The target is a DUF3243 domain-containing protein from Bacillota.

Target sequence: MPEFSEVFRQQLTVLADKVRTMENLGMSNEGIAGVVTEVGDWLAREAEPRSAEQRLLKEMWQHASNQEQAQIATALIKLADRTVGRGVAK

Starting antibody Fv, numbered sequentially along each chain: VH: QVQLQQPGAELVMPGASVKLSCKASGYTFTSYGMHWVKQRPGEGLEWIGEINPGIGYTNDNQKFKGKATLTVDKSSSTAYMQLSSLTSEDSAVYYCARGKPYNGGIYGMDYWGQGTSVTVSS VL: DIQMTQSPSSLSASLGGKVTITCKASQDINKFLAWYQHKPGKGPRLLIHYTSKLGPGIPSRFSGSGSGRDYSFSISNLEPVDIATYYCLQLNDSSTFGAGTKLELK

A model of the two together, with the target as the first chain:
């Protein structure tokens, strides 16, 4: 795994928790659209990116089609799950 | 309150160019994509392309490459489409339509202008 | 380049009835499909987006479903205001409209 900034690792953890919370509340009917909306809120709504990784992802998002945004969001959730699963919690 | 204002009609000469305007109000112009759609008389809707007003990036239908050029003026919240080398095939109603917000949400064109009728006279 | 095949091209139906329109994409569009109502002299109106989500202010008698390449749209309890032409739109990467379905009353 590449080394990420501490801020970005925390951002991935928050994102994974939000998606899991949506699933636990029975919001899975939203499917990929719900995940894309959460990622988009994080990337496009933030006034200033808080990490270099977030800034890069924001630029990719702004140039992406709907399908590409769904793919970015899916890949980010997989990465976030691996990051949380690698024992970031104490 | 979201409104997209378009001129009602344009009469133009073959071979000329025309620049169609779409003035947006009631929302943050740079937070949503802007689409352009063509409809010839008696025909269906045809997608021309979209522009991201914040960064100027466009996604264009290949069919309209060299025919349509999409631009924006952020200071006036106005989108433009220039049609070049006009022929009778370009006689149509042209709509502008607001696309999805860049932070996600509605995956479609939720607000539409009333359309500009372009007539290319011979 | 994604093609959309919309069926039927026209429909005749009775008030209070139900109609169903279909669109088939030439490739998987990942549920990025919307449905529009278009009346002469007005701009099109968004009814359904992302296959099945109602647009703002759209009554629940409009519905949509589908996945992959195959999508459908229905209007229940038809009203006179539903006389219009209906279009599907795929917006997976680029965008493509279906050819349209003209709805008329019997």
């Amino acid at each position: 795994m590449p080394e990420f900034s501490e801020v970005f690792r925390q951002q991935l953890t928050v994102l994974a928790d939000k998606v899991r919370t949506m699933e636990n509340l029975g919001m899975s009917n939203e499917g990929i659209a719900g995940v894309v909306t959460e990622v988009g809120d994080w990337l496009a709504r933030e006034a200033e990116p808080r990490s270099a990784e977030q800034r890069l992802l924001k630029e990719m998002w702004q140039h992406a089609s709907n399908q590409e945004q769904a793919q970015i969001a899916t890949a980010l959730i997989k990465l976030a799950d691996r990051t949380v699963g690698r024992g970031v919690a104490k | 309150q979201v409104q997209l204002q378009q001129p009602g009609a344009e009469l133009v000469m073959p071979g000329a160019s025309v620049k169609l305007s779409c003035k947006a109000s009631g929302y943050t112009f740079t937070s949503y994509g802007m689409h352009w759609v063509k409809q010839r008389p008696g025909e269906g809707l045809e997608w021309i392309g979209e522009i991201n007003p914040g960064i100027g990036y466009t996604n264009d239908n290949q069919k309209f490459k060299g025919k349509a050029t999409l631009t924006v003026d952020k200071s006036s919240s106005t989108a433009y489409m220039q049609l070049s080398s006009l022929t009778s095939e370009d006689s149509a109603v042209y709509y502008c339509a607001r696309g999805k917000p860049y932070n996600g949400g509605i995956y479609g064109m939720d607000y539409w202008g009333q359309g500009t009728s372009v007539t290319v006279s011979s | 380049d994604i093609q959309m095949t919309q069926s039927p091209s026209s429909l005749s139906a009775s008030l209070g009835g139900k109609v169903t329109i279909t669109c088939k994409a030439s490739q998987d569009i990942n549920k990025f499909l919307a449905w529009y109502q278009h009346k002469p002299g007005k701009g099109p109106r968004l009814l359904i987006h992302y296959t099945s989500k109602l647009g703002p202010g759209i009554p629940s008698r409009f519905s949509g479903s589908g996945s992959g390449r195959d999508y459908s749209f229905s209007i229940s309890n038809l009203e006179p205001v539903d006389i219009a032409t209906y279009y599907c739109l795929q917006l997976n990467d680029s965008s493509t409209f279906g050819a349209g379905t003209k709805l008329e009353l019997k």

Nothing here is measured experimentally; all structures and binding effects are computational predictions.

## Round 1: heavy N103T

The first edit is heavy N103T, at a CDR-H3 asparagine that rests against target G40 and hydrogen-bonds to target D41. The predicted outcome for binding is essentially no change.

Threonine touches both residues without making the hydrogen bond, so that bond may be replaceable by close contact. The starting design remains the parent sequence, on which the next edits are made.

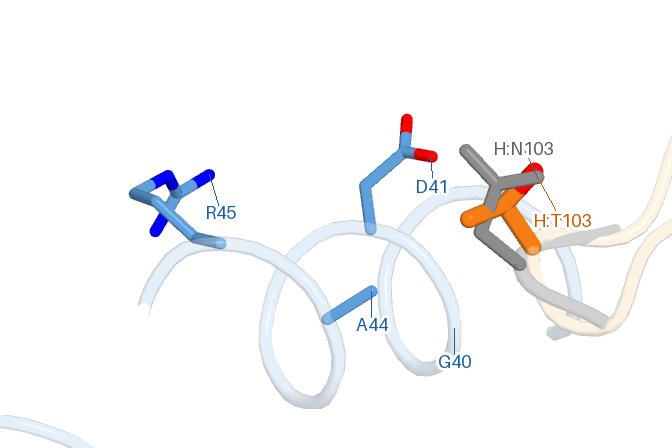
Heavy N103T, with the old side chain gray, the new one orange, and target G40, D41, A44 and R45 blue. Here and below, any dashes link polar atoms that lie close in one sampled model; the text counts only contacts that most of the models share.

## Round 2: heavy Y102E/light K31S

Heavy Y102 hydrogen-bonds to target W61 through its backbone, while light K31 in CDR-L1 has no consistent partner. The heavy Y102E/light K31S form is predicted to grip the target more tightly.

The glutamate keeps the backbone bond, lies against target A44 and hydrogen-bonds to target Q62. The serine bonds to target N29, which light Y50 now touches too. Both new side chains find partners, so either could explain the gain. Both enter the parent sequence.

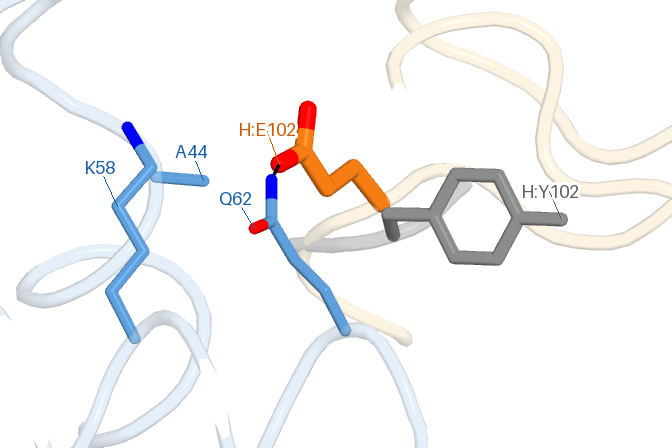
Heavy Y102E beside target A44, K58 and Q62.

## Round 3: heavy Y57N/light S31K/light N92S

Heavy Y57 in CDR-H2 leans on target H63, and light S31 bonds to target N29. Light N92 in CDR-L3 holds target Q67 through packing and hydrogen bonds. In the model, this variant engages the target less strongly than the parent sequence does, and it is dropped.

Heavy N57 loses the histidine and only grazes target Q62. Light S92 makes just backbone bonds, to target N66 and Q67, while light K31 still bonds to target N29. The packing lost with the two smaller side chains probably outweighs several new hydrogen bonds elsewhere on the light chain.

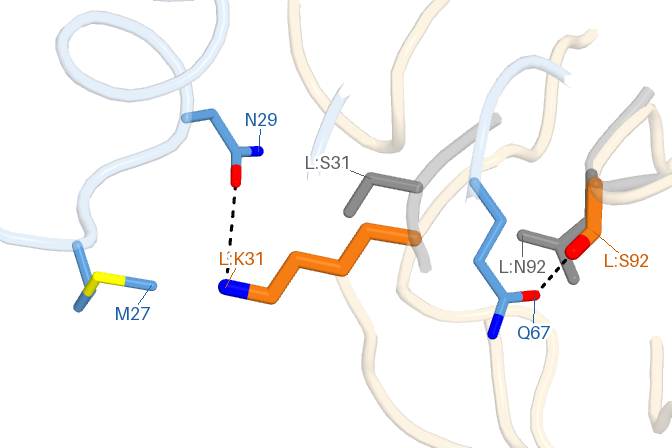
Light N92S and light S31K with target M27, N29 and Q67.

## Round 4: light L91E

Light L91 in CDR-L3 meets target N66 through a backbone hydrogen bond. After light L91E, the binder is predicted to bind tighter, and the edit joins the parent sequence.

Glutamate makes the same bond, so the contacts do not explain the gain. A polar side chain may simply suit these surroundings better.

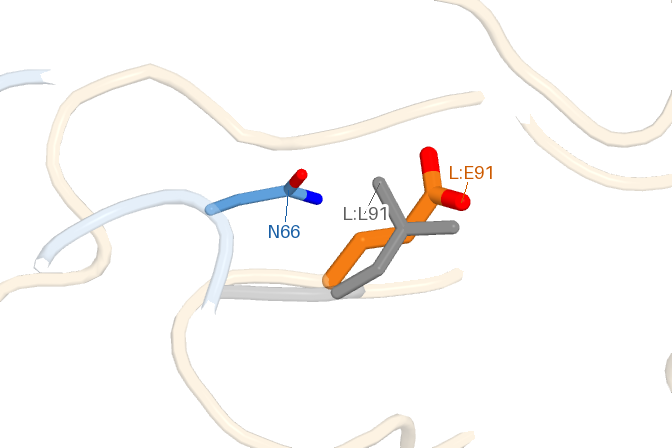
Light L91E next to target N66.

## Round 5: light F32L/D93S

Light F32 in CDR-L1 lies across target N66 and Q67. Light D93 touches and hydrogen-bonds to target S65, close to the like charge of target E68. Under light F32L/D93S, the modelled interface becomes much weaker, so the parent sequence stands.

Leucine reaches the same two residues as the ring, but serine hardly meets target S65. Any relief of charge repulsion apparently fails to repay the loss of that contact, of the flat aromatic face, or of both.

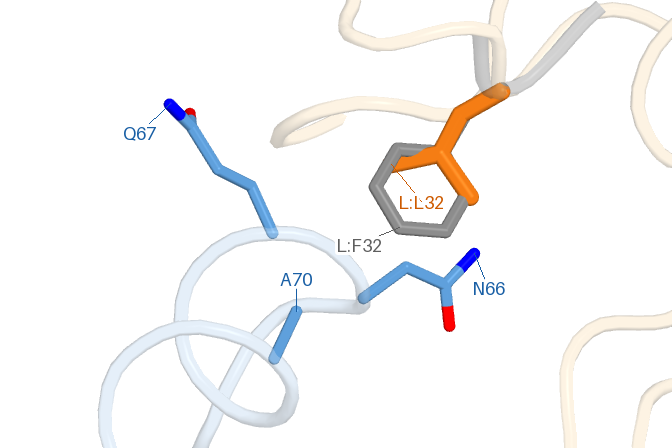
Light F32L with target N66, Q67 and A70.

## Round 6: light N92Q/D93S

The edits are light N92Q/D93S, at neighbors that hold target Q67 and S65, respectively. The computed outcome is a decline in binding, and neither is kept.

Glutamine retains the packing and adds hydrogen bonds to target N66 and Q67, while serine again only brushes target S65. That casts suspicion on losing the aspartate, although the longer, more flexible glutamine may carry its own cost.

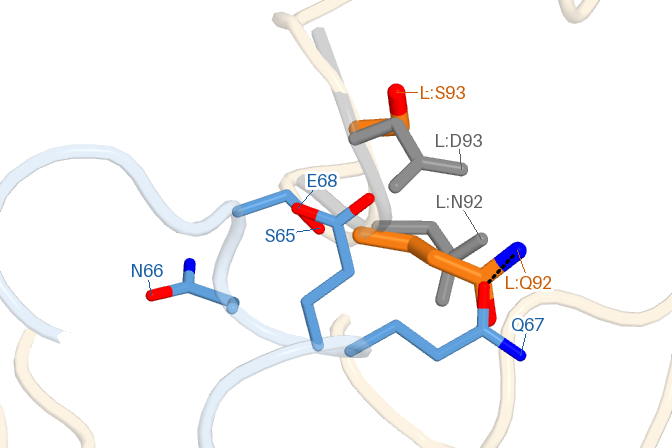
Light N92Q/D93S alongside target S65, N66, Q67 and E68.

## Round 7: heavy E102G/light D93S

In the parent sequence, heavy E102 sits against target A44 and light D93 bonds to target S65. The doubly edited form is expected to grip the target far less tightly and is discarded.

Both new residues make only glancing contacts, the binder shifts on the target, and heavy N103 loses target G40 and D41. Glycine may loosen CDR-H3 just as the serine weakens the light chain's hold.

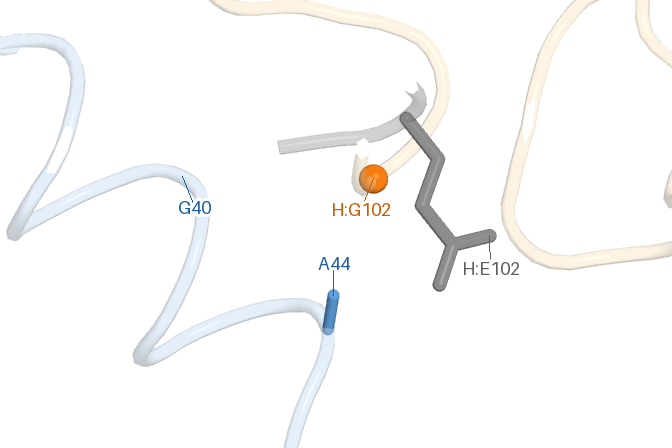
Heavy E102G near target G40 and A44.

## Round 8: heavy G104S

Heavy G104 in CDR-H3 skims target V36, W61 and Q69. The heavy G104S variant is predicted to engage the target less strongly than the parent sequence, which stays in place.

Serine merely brushes target T37 and G40. Light N92 gains a bond to target Q67, but light F32 loses that residue and light D93 loses its bond to target S65. In this version of the loop, the added side chain seems to disturb the fit without finding a firm partner.

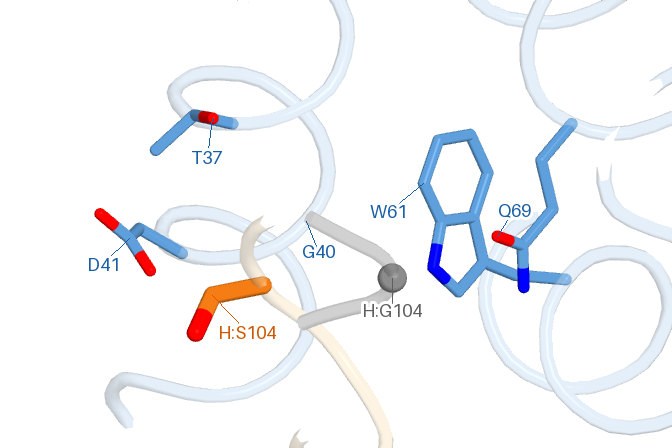
Heavy G104S among target T37, G40, D41, W61 and Q69.

## Round 9: light E91F

Light E91 bonds to target N66 through its backbone. After light E91F, the model has the binder holding more loosely, so glutamate stays.

The backbone bond survives and two more appear elsewhere, though light D93 loses its bond to target S65. With both leucine and phenylalanine trailing glutamate, the position appears to prefer a polar or acidic side chain to a hydrophobic one.

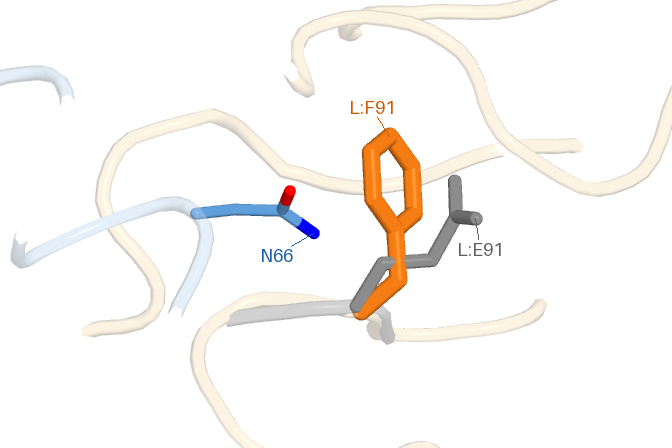
Light E91F beside target N66.

## Round 10: heavy G104Y/light N92H

Heavy G104 has only faint contacts, whereas light N92 lies against target Q67 and pairs with its backbone. Under these edits, the interface is predicted to become much weaker, and both are set aside.

Tyrosine settles against target T37, and histidine preserves the asparagine's contacts, leaving no obvious cause. One or both rings may be hard for these loops to accommodate.

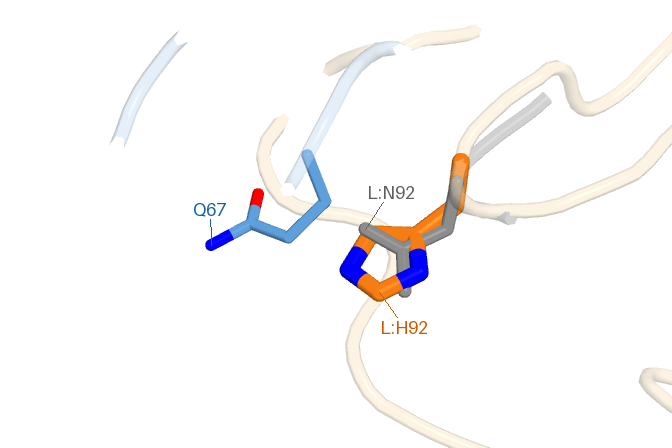
Light N92H with target Q67.

## Round 11: heavy E102V/light S31H

These edits replace heavy E102, which rests on target A44, and light S31, which now only grazes target N29. The predicted result is a decline in binding, leaving the parent sequence unchanged.

Histidine both touches and hydrogen-bonds to target N29. Valine, however, gives up target A44, heavy I55 leaves target Q62, and heavy N103 trades target G40 and D41 for a bond to Q62. As in round 7, removing the glutamate accompanies a loss next door, suggesting that it helps position CDR-H3.

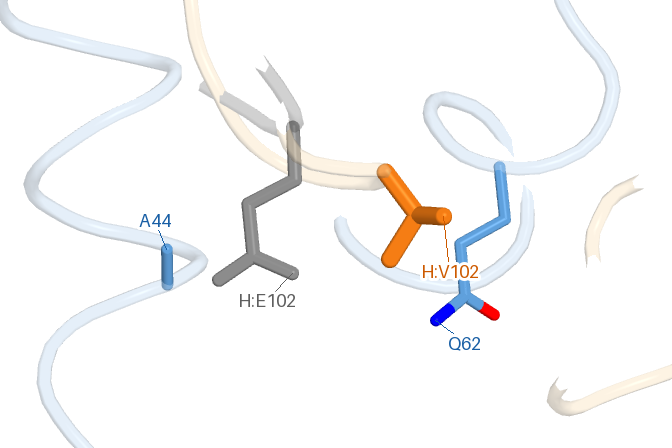
Heavy E102V near target A44 and Q62.

## Round 12: heavy G105A/light S31F/light Y50S

Heavy G105 skims target V36 and T37, light S31 brushes target N29, and light Y50 in CDR-L2 covers target N29 and A33. The edited form grips the target less tightly in the model and is not carried forward.

Phenylalanine contacts target N29, but alanine and serine scarcely reach the target. Other losses include the contact between heavy I106 and target A33. Uncovering that alanine, a natural partner for hydrophobic side chains, is a plausible cost.

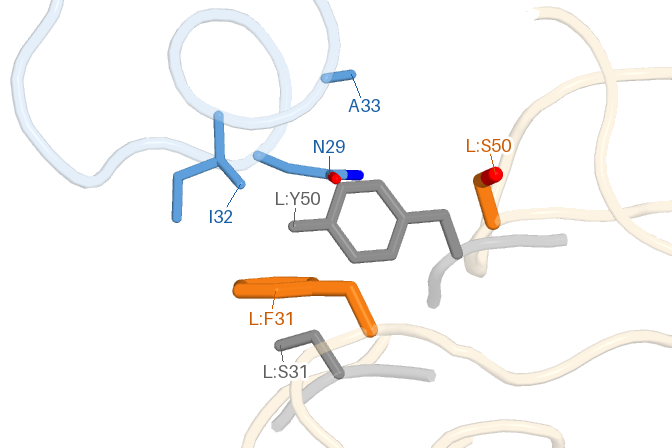
Light Y50S and light S31F with target N29, I32 and A33.

## Round 13: light N92Y

Light N92 nestles against target Q67, with a hydrogen bond joining their backbones. The light N92Y variant is computed to engage the target far less strongly than the parent sequence, so asparagine stays.

Tyrosine keeps both contacts, while light D93 loses its bond to target S65. That alone hardly explains so large a drop, but this single edit suggests the position tolerates a bulky ring poorly.

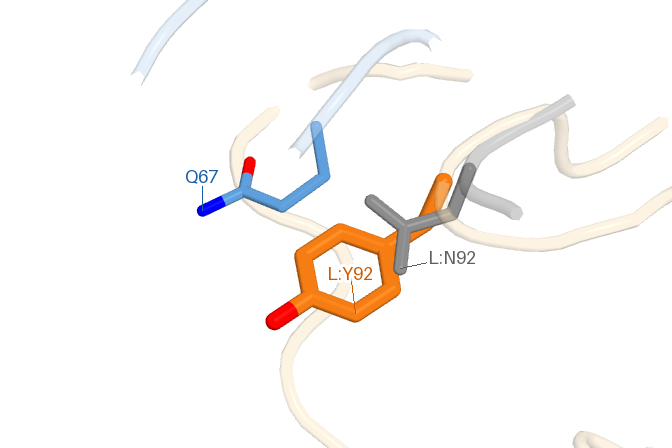
Light N92Y next to target Q67.

## Round 14: light F32Y/N92L

Light F32 contacts target N66 and Q67, sharing the latter with light N92. After light F32Y/N92L, the binder is expected to bind more loosely, and the pair is dropped.

Tyrosine stays against target N66 and bonds to its backbone but leaves target Q67. Leucine retains the asparagine's contacts, and light D93 gains a bond to target Q67. The cause is unclear, though leucine lacks an amide to complement this polar patch.

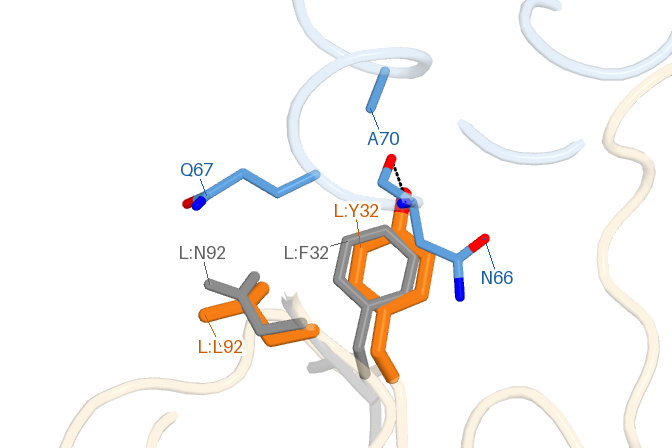
Light N92L and light F32Y with target N66, Q67 and A70.

## Round 15: heavy I55L/light F32Q

Heavy I55 in CDR-H2 leans on target Q62, and light F32 on target N66 and Q67. Under these edits, the predicted interface becomes much weaker, and the parent sequence is retained.

The binder cannot be placed reliably, so there are no new contacts to interpret. Exchanging a ring for a flexible amide is the larger chemical change and the likelier cause, but the edits are not tested separately.

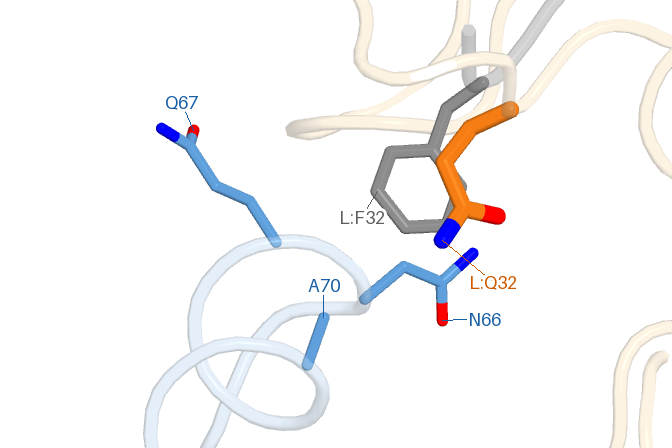
Light F32Q with target N66, Q67 and A70.

## Round 16: heavy K100T/light Y50S

These edits replace heavy K100 in CDR-H3, which hydrogen-bonds to target N66 and Q69, and light Y50, which covers target N29 and A33. The modelled outcome is a decline in binding, and neither is kept.

Threonine finds no lasting contact, and serine only grazes target A33 and T37. Both are probably too short to span the gaps their predecessors fill.

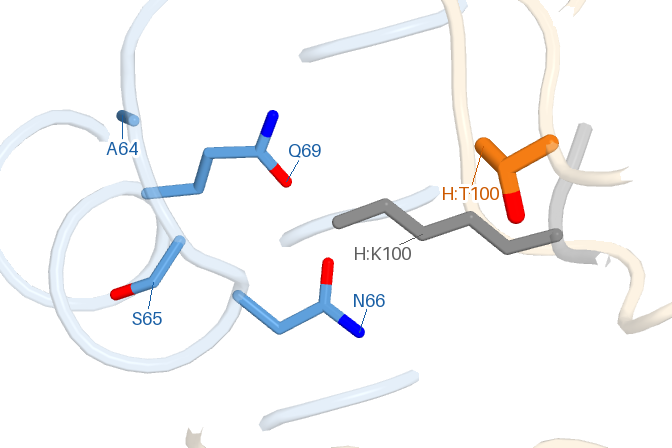
Heavy K100T with target A64, S65, N66 and Q69.

## Round 17: heavy N103S/G104S/G105P

Heavy N103 touches target G40 and D41 and bonds to target D41 and W61, while the two glycines after it only skim the surface. The heavy N103S/G104S/G105P form is predicted to grip the target more tightly and becomes the parent sequence.

Heavy S103 keeps the bond to target D41, and heavy S104 bonds to target T37. Heavy P105 fits against target V36, N66 and Q69, with a backbone bond to N66, and light F32 moves from target Q67 to A70.

Heavy G104S alone is unfavorable in round 8, so its neighbors evidently matter. Proline may stiffen the loop in a shape that presents both serines to the target helix, though no single edit can take the credit.

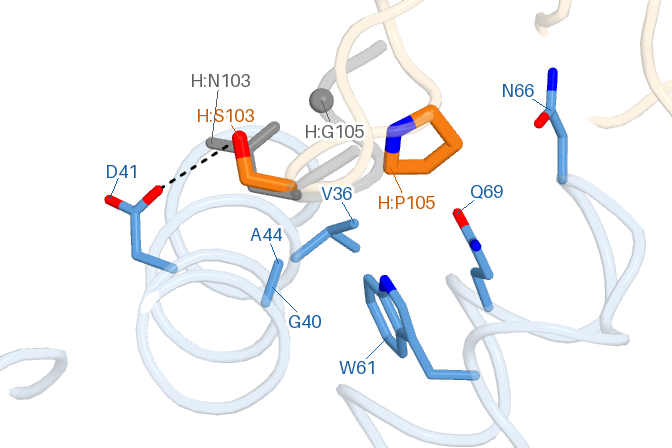
Heavy N103S and heavy G105P among target V36, G40, D41, A44, W61, N66 and Q69.

## What the predictions favor

The best design overall comes from round 17 and is predicted to bind far better than the start, with a confidently modelled interface. It carries heavy Y102E/N103S/G104S/G105P and light K31S/L91E.

Final sequence: VH: QVQLQQPGAELVMPGASVKLSCKASGYTFTSYGMHWVKQRPGEGLEWIGEINPGIGYTNDNQKFKGKATLTVDKSSSTAYMQLSSLTSEDSAVYYCARGKPESSPIYGMDYWGQGTSVTVSS VL: DIQMTQSPSSLSASLGGKVTITCKASQDINSFLAWYQHKPGKGPRLLIHYTSKLGPGIPSRFSGSGSGRDYSFSISNLEPVDIATYYCLQENDSSTFGAGTKLELK

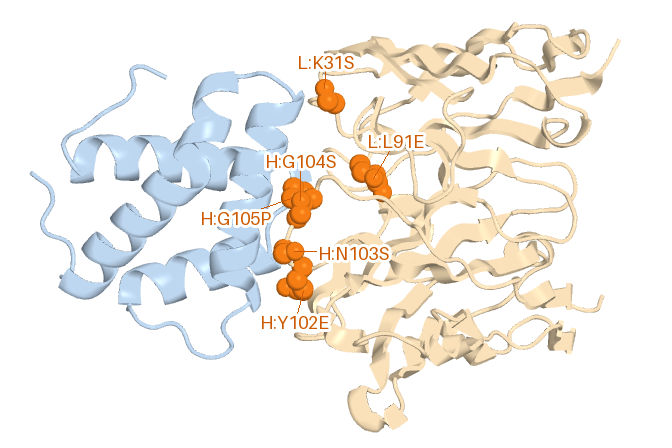
The final complex, with the target pale blue, the binder pale orange and side chains that differ from the start as orange spheres.

The predictions favor a binder that surrounds target N66 while following the helix from target N29 to A44. In CDR-H3, that means a long hydrogen-bond donor at heavy 100, glutamate at heavy 102, and small hydroxyl side chains at heavy 103 and 104 together with proline at heavy 105. Heavy I55 and Y57 add packing against target Q62 and H63.

On the light chain, they favor aromatic F32 and Y50, acidic E91 and D93, and the compact amide of N92. Light S31 supplies a hydrogen bond to target N29, and light K53 a salt bridge to target E30.

They argue against large rings at light 92, hydrophobic residues at light 91, and combinations that trim the contacting aromatics, heavy K100, heavy E102 or light D93. Extra hydrogen bonds alone are a poor guide, since many variants gain one and are still predicted to bind more weakly.